The target is an ASCH domain-containing protein from Actinomycetes. The site addressed here is a stretch of its beta strands, together with the loops and short helical segments around them.

Target sequence: MADRLLDYVLHGPKRATCGLPDPDAPVVLGGHWVVEDGSGRSRVVLRTTDVRSGRLDSVDDVFAWDEGEDDRTRDSWLREHRRYVARGLGLADDADVDHVEVVFERFTVVWPPEHAD

The binder is a 71-residue minibinder that starts as: MNRQTETLPFGDGELEIKVELLPNDRVRVTFRDEAGRSVERTLAYPPGLTMPEVAALLVQVRDARGRRRSR

Backbone model:
């Protein structure tokens, strides 16, 4: 899983991501994210260019397209992220998490230079 | 202390990451490899943070899902 998502960033269209908020590691505009592959080796550095918090179901078609995973539609995006959020909260896979606060982030690639935007 | 440098394995080599406090509540973040290629970014941040706090805020290591392990 981790190596496939990393490949989407390096060789595909992935320029957005969504996650549960972490108060010990907040997402900051202009901050950098060094991304590890499945073996724990760093492969890319991203810089955050946009951040917003909102309900999981507030995702729109443009964000789903920019995240660049699967078929890049809002419906598929929500289906996958409901499971992701439920697991992150320790809930059943079919729990209603549409109201849960999440962080929507966009980014550019800054390193290595051969993949930089 | 107004500078912090860390080197980590990156691809087939290493990446040096430098965070420097600048005047006027600004910070410079520099990425450099052993071949001498580099990029830097300068940004403003709220005053009152220590160097470790600034570094931890502006450069975070995560997997491709953005996941951090429990602390």

All structures and outcomes here are computational predictions, and none has been checked by experiment.

In the starting model, the binder's fifth strand pairs with the target backbone at His32, Val34 and Glu36, while the face of its sheet lies against target His32 and Trp111. Each candidate adds mutations to the working design, meaning the best design so far, and is compared with it.

The first candidate is V29Y/V59H. Binder Val29, in the third strand, rests against target His32, and Val59, in the fifth, grazes target His32 and Val34. In this binder, the pair is predicted to reduce binding, so it is dropped. Tyr29 still meets target His32 and His59 grazes it, but the binder shifts, and its Phe10 loses target Pro112. The larger rings may be hard to accommodate, though neither can be blamed alone.

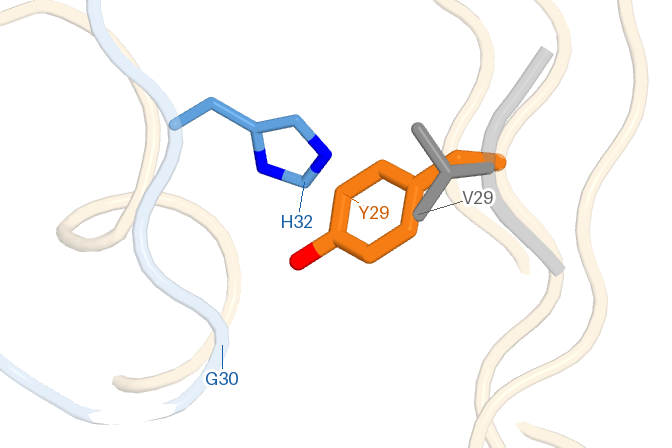
V29Y near target Gly30 and His32, with the old binder laid onto the new pose; in close-ups the old side chain is gray, the new one orange and target residues blue. Each close-up shows one of several predicted models, with close polar atoms joined by dashes; some don't hold up in repeat predictions, and the text doesn't count them.

F10L changes a binder loop residue whose ring lies among target Ser42, Arg43, Val44, Val45, Trp111 and Pro112. This candidate is predicted to underperform the working design by a wide margin. Leu10 keeps target Ser42, Arg43 and Trp111 but loses the rest. Leucine is also hydrophobic, so the likely problem is that it lacks the reach and flat surface to fill this patch.

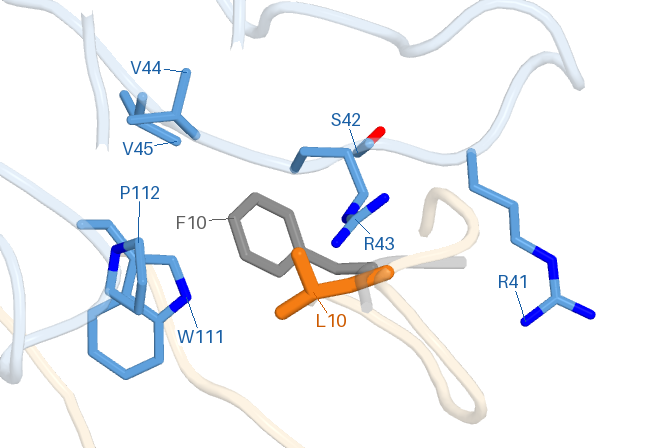
F10L among target Ser42, Arg43, Val44, Val45, Trp111 and Pro112.

G66H adds a side chain in the binder's tail, where Gly66 lightly brushes target Trp33. Should it be made, recognition of the target is expected to deteriorate sharply. His66 finds no lasting partner, the pose moves, and binder Val29 parts from target His32. Glycine allows tight spacing and unusual backbone angles, either of which the tail may need.

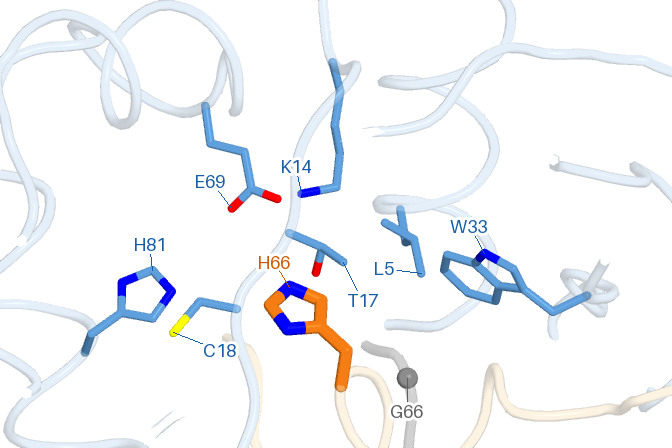
G66H, with target residues including Leu5, Thr17 and Trp33.

P9D/G66P changes the same glycine along with binder Pro9, a first-strand residue that skims target Arg41 and Ser42. When the pair is introduced, predicted binding declines steeply. Asp9 forms no salt bridge with target Arg41, Pro66 makes no stable contact, and binder Leu57 and Gln60 lose target Pro26 and Ala25, respectively. This fits a need for glycine's freedom at position 66, although the aspartate could also be responsible.

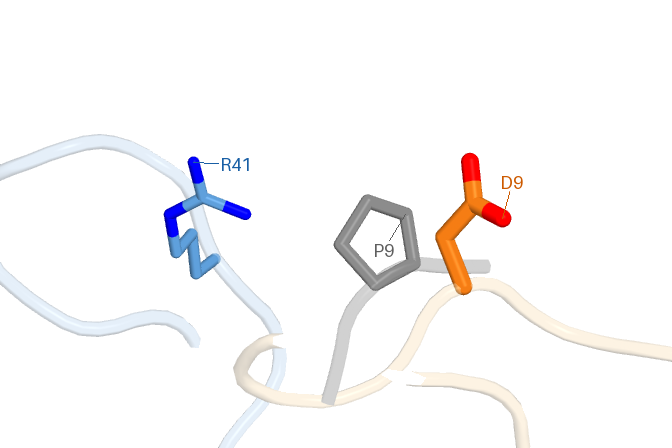
P9D beside target Arg41.

R41Q alters the binder's own Arg41, in the fourth strand, which lies against target His32 and the similarly charged target Arg47. The resulting binder is predicted to be tighter than the working design, and R41Q is carried forward. Gln41 stays against target Arg47 and now hydrogen-bonds to it. The likely explanation is that a neutral amide removes the repulsion between two positive charges while offering the arginine an acceptor.

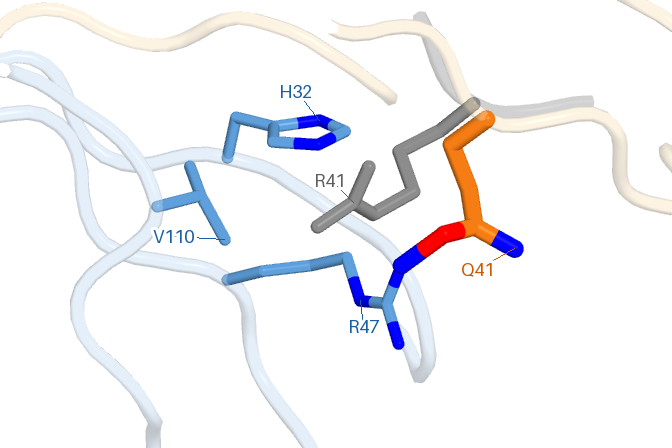
R41Q with target His32, Arg47 and Val110.

Next comes L57F/R62H. Binder Leu57, in the helix, touches target Val28. Binder Arg62, in the fifth strand, lies against target Trp33, pairs with the backbone of Val34 and Glu36, and in this working design forms a salt bridge with Glu105. Following these mutations, computed binding is greatly reduced. Phe57 still touches target Val28, and His62 keeps everything except the salt bridge. Histidine is shorter and mostly uncharged, so that loss is a plausible cause, but the effect of Phe57 cannot be separated out.

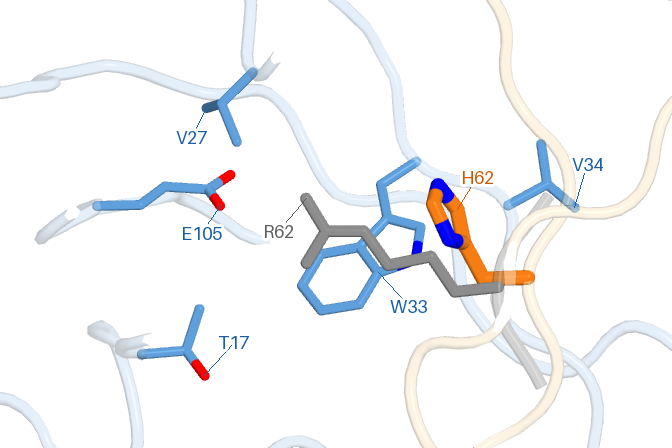
R62H near target Trp33, Val34 and Glu105.

L15I/R37F changes binder Leu15, which meets target Trp111 from the second strand, and binder Arg37, which reaches from the fourth to touch target Pro113 and form a salt bridge with Glu114. In this binder, the pair lowers predicted binding. Ile15 retains its contact and Phe37 meets target Trp111 and Pro113, but the salt bridge goes, as does binder Phe10's contact with target Val45. The added nonpolar contact may not repay those losses.

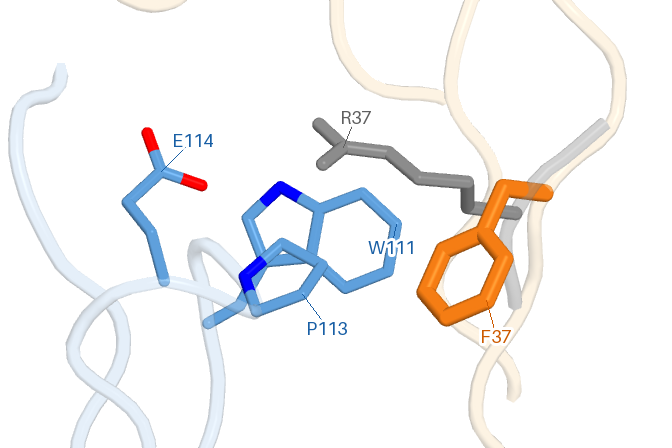
R37F beside target Trp111, Pro113 and Glu114.

L8D/L15M again replaces the leucine against target Trp111, together with binder Leu8, a first-strand residue only just in reach of target Val34 and Ser42. The candidate is predicted to fall far short of the working design. No reliable placement on the target emerges, so contacts cannot explain the result. One possibility is that aspartate, charged and poorly suited to strands, unsettles the binder's sheet, though Met15 may contribute.

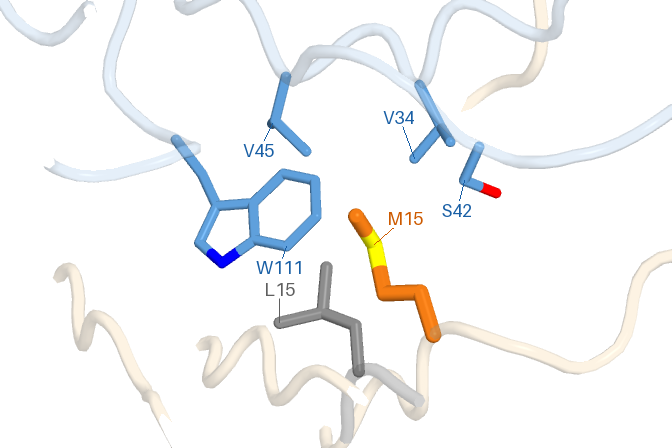
L15M with target Val34, Ser42, Val45 and Trp111.

D12E/R68P alters two binder loop positions: Asp12 has no persistent target contact, and Arg68 only skims target Asp22 and Ala25. With both mutations, recognition of the target is expected to improve, and they join R41Q in the working design. Glu12 grazes target Arg41 and Arg43, while Pro68 settles against target Ala25 and Trp33. Binder Ala64 gives up target Ala2 but gains backbone hydrogen bonds with target Leu5 and Leu6, and binder Arg62 now touches that Leu5. Proline may stiffen the tail and supply a nonpolar surface, but the gain belongs to the pair.

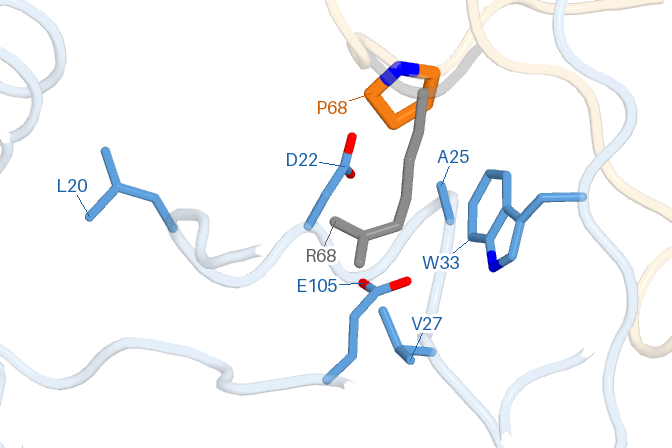
R68P near target Asp22, Ala25 and Trp33.

V29N/R62Y replaces the binder valine against target His32 and the arginine whose side chain now engages target Leu5, Trp33 and Glu105. When the pair is introduced, modelled binding drops sharply. Asn29 scarcely reaches target His32. Tyr62 keeps the strand pairing and touches target Trp33 and Val35, but the salt bridge disappears, along with binder Ala64's bonds to target Leu5 and Leu6. A ring again seems a poor substitute for arginine, although the polar Asn29 may share the blame.

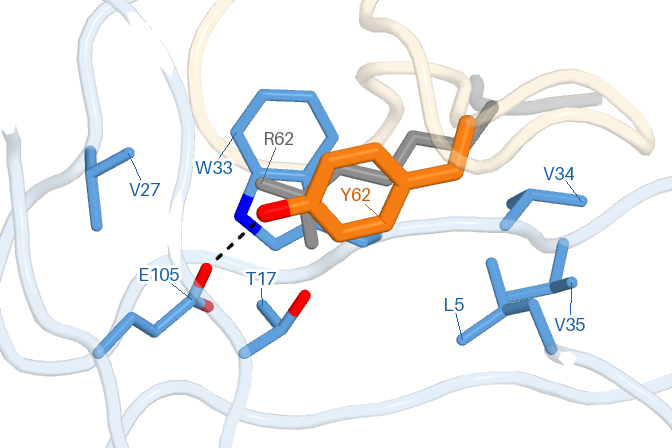
R62Y among target Leu5, Trp33, Val35 and Glu105.

Q60I/R69Y removes two polar side chains. Binder Gln60, in the fifth strand, lies against target Ala25 and Trp33, hydrogen-bonds to the backbone of Pro26, and pairs its own backbone with His32 and Val34. Binder Arg69, in the tail, forms a salt bridge with target Glu36. This binder is predicted to be much looser than the working design. Ile60 keeps the pairing and target Ala25 but loses Pro26 and Trp33, while Tyr69 only brushes target His81 and Tyr84. Each mutation removes a specific polar interaction, and either loss could matter.

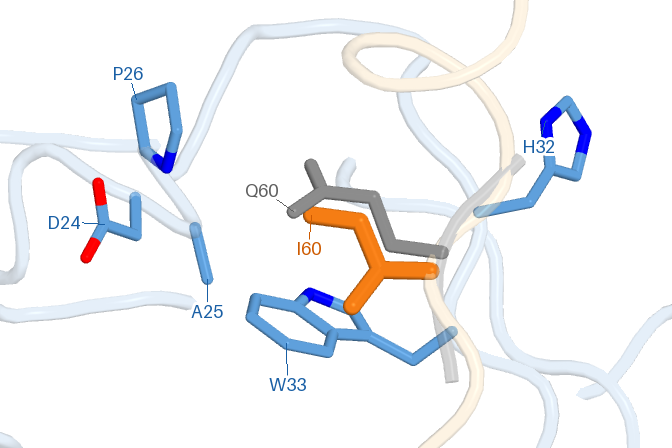
Q60I with target Ala25, Pro26, His32 and Trp33.

L8I/L58V changes binder Leu8, which grazes target Ser42, and binder Leu58, a helix residue that hydrogen-bonds to target His32 through its backbone. Following these mutations, predicted binding is enhanced, and both enter the working design. Val58 keeps the same bonds, Ile8 lightly touches target Val34 and Ser42, and binder Pro9 now rests on target Arg41. These small differences do not clearly explain the gain; the branched side chains may subtly adjust the binder's own packing.

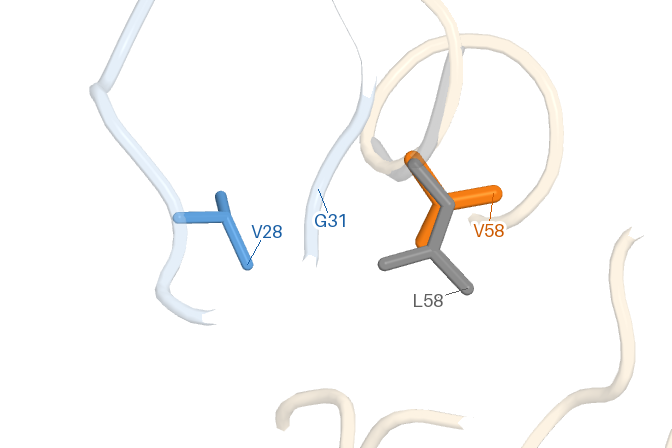
L58V near target Val28 and Gly31.

L21I/V58P combines a change at binder Leu21, a second-strand residue with no regular target contact, with another at the position bonded to target His32. In this binder, the pair is predicted to weaken binding greatly. Ile21 remains out of contact, while Pro58 loses the hydrogen bonds and merely grazes target His32. Proline has no backbone amide hydrogen to donate and restricts the chain's shape, which probably explains why it cannot do what leucine and valine both do here. Ile21 is not tested separately.

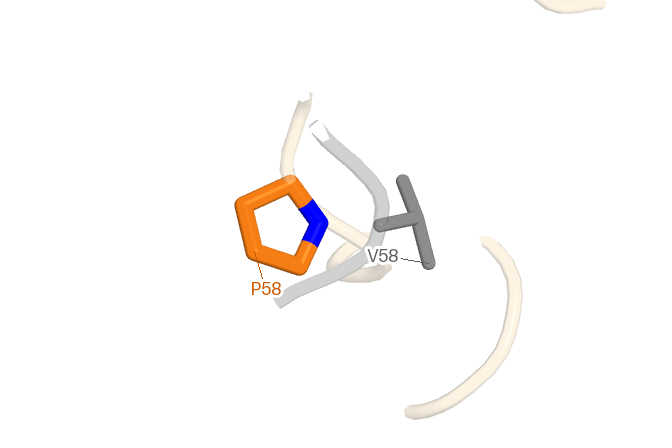
V58P, with no target residue close enough to be drawn.

F10V/G13M returns to the binder loop, where Phe10 spans target Ser42 through Val45 plus Trp111 and Pro112, and the backbone of Gly13 hydrogen-bonds to target Arg41. The candidate is predicted to perform far below the working design. Val10 reaches only target Ser42 and Arg43, and Met13 holds no contact. Binder Glu12 also loses a salt bridge that it makes with target Arg43 in the working design. As with F10L, a smaller side chain seems to leave the patch underfilled, and replacing glycine may further distort the loop.

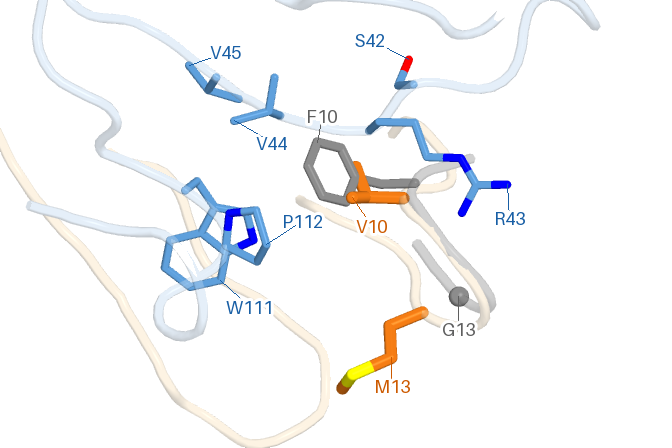
F10V/G13M with target Ser42, Arg43, Val44, Val45, Trp111 and Pro112.

P9Q/Q60F replaces the binder proline resting on target Arg41 and the glutamine bonded to the backbone of target Pro26. Should both be made, recognition is expected to deteriorate severely. Gln9 has no lasting contact, and neighbouring Phe10 loses target Ser42, Arg43 and Val44. Phe60 touches target Ala25, Pro26 and Trp33 without the side-chain hydrogen bond. Either disturbance could account for the result.

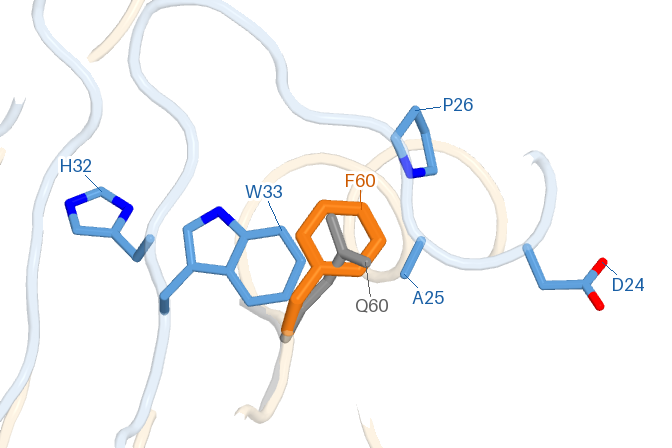
Q60F, from P9Q/Q60F, near target Ala25, Pro26 and Trp33.

Q60F alone changes that same glutamine, beside target Ala25, Pro26 and Trp33, while leaving binder Pro9 in place. When it is introduced, computed binding declines steeply, so this mutation is sufficient for a large loss. The ring touches those target residues and the strand pairing survives, but the hydrogen bond to target Pro26 is gone, and binder Leu57 and Arg62 lose target Val28 and Leu5, respectively. Nonpolar contact apparently cannot replace an amide that satisfies the target's backbone.

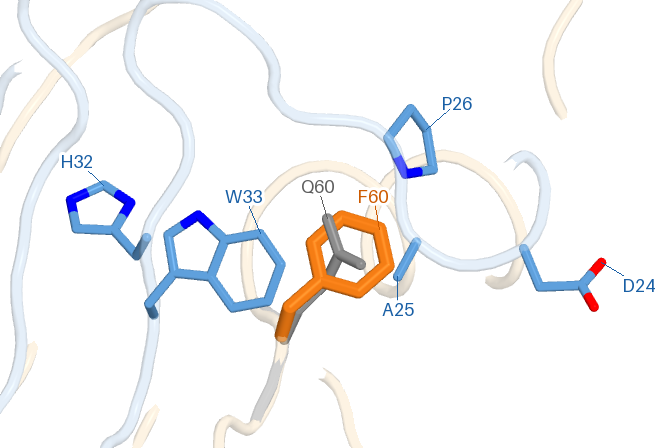
Q60F alone, near target Ala25, Pro26, His32 and Trp33.

Q60A/R62I changes two fifth-strand binder residues that pair with the target strand and send side chains to target Pro26 and Glu105. This binder is predicted to be far looser than the working design. Neither new residue keeps a steady contact, even through its backbone, and the pose shifts. Together, the original side chains probably help hold the strand where it can pair.

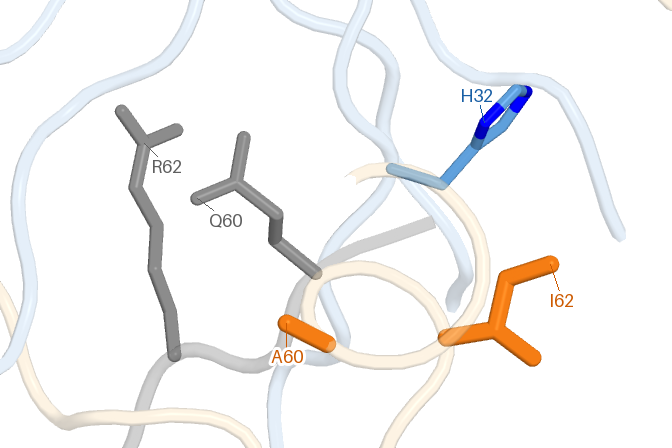
Q60A/R62I near target His32, with the old binder laid onto the new pose.

The best design overall carries L8I/D12E/R41Q/L58V/R68P. It is predicted to bind far better than the starting design, and its interface is modelled with confidence.

Final sequence: MNRQTETIPFGEGELEIKVELLPNDRVRVTFRDEAGRSVEQTLAYPPGLTMPEVAALVVQVRDARGRPRSR

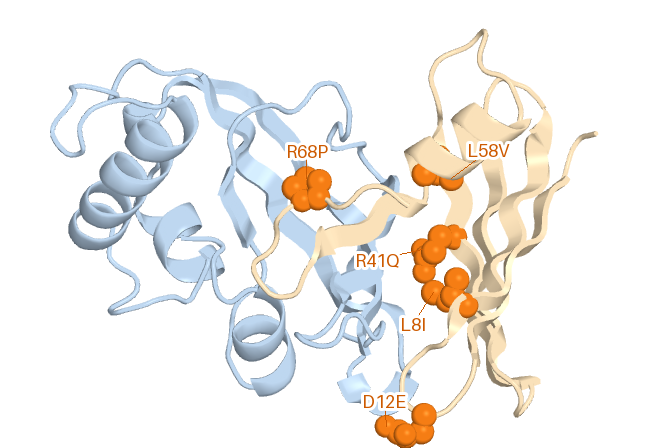
The whole final complex, with the target pale blue, the binder pale orange and side chains that differ from the start as orange spheres.

The predictions favor a binder that pairs a strand with target His32, Val34 and Glu36 and supports it with specific side chains: glutamine at binder position 60 to bond to target Pro26, and arginine at 62 to lie along target Trp33 and reach Glu105. Binder position 58 should keep its backbone available to target His32. Phenylalanine at binder position 10 covers the patch around target Val45 and Trp111, with nonpolar sheet residues such as binder Leu15, Val29 and Phe31 against target Trp111 and His32. Opposite target Arg47, neutral glutamine is favored at binder position 41. Binder Glu12 with Pro68, and Ile8 with Val58, are favored as pairs.

The predictions argue against shrinking binder Phe10, trading Gln60 for a nonpolar residue, replacing Gly66 with something bulky, or placing positive charge beside target Arg47. On the less direct evidence of paired mutations, they also disfavor proline at binder positions 58 and 66, aspartate at 8, and exchanging salt-bridging arginines for rings.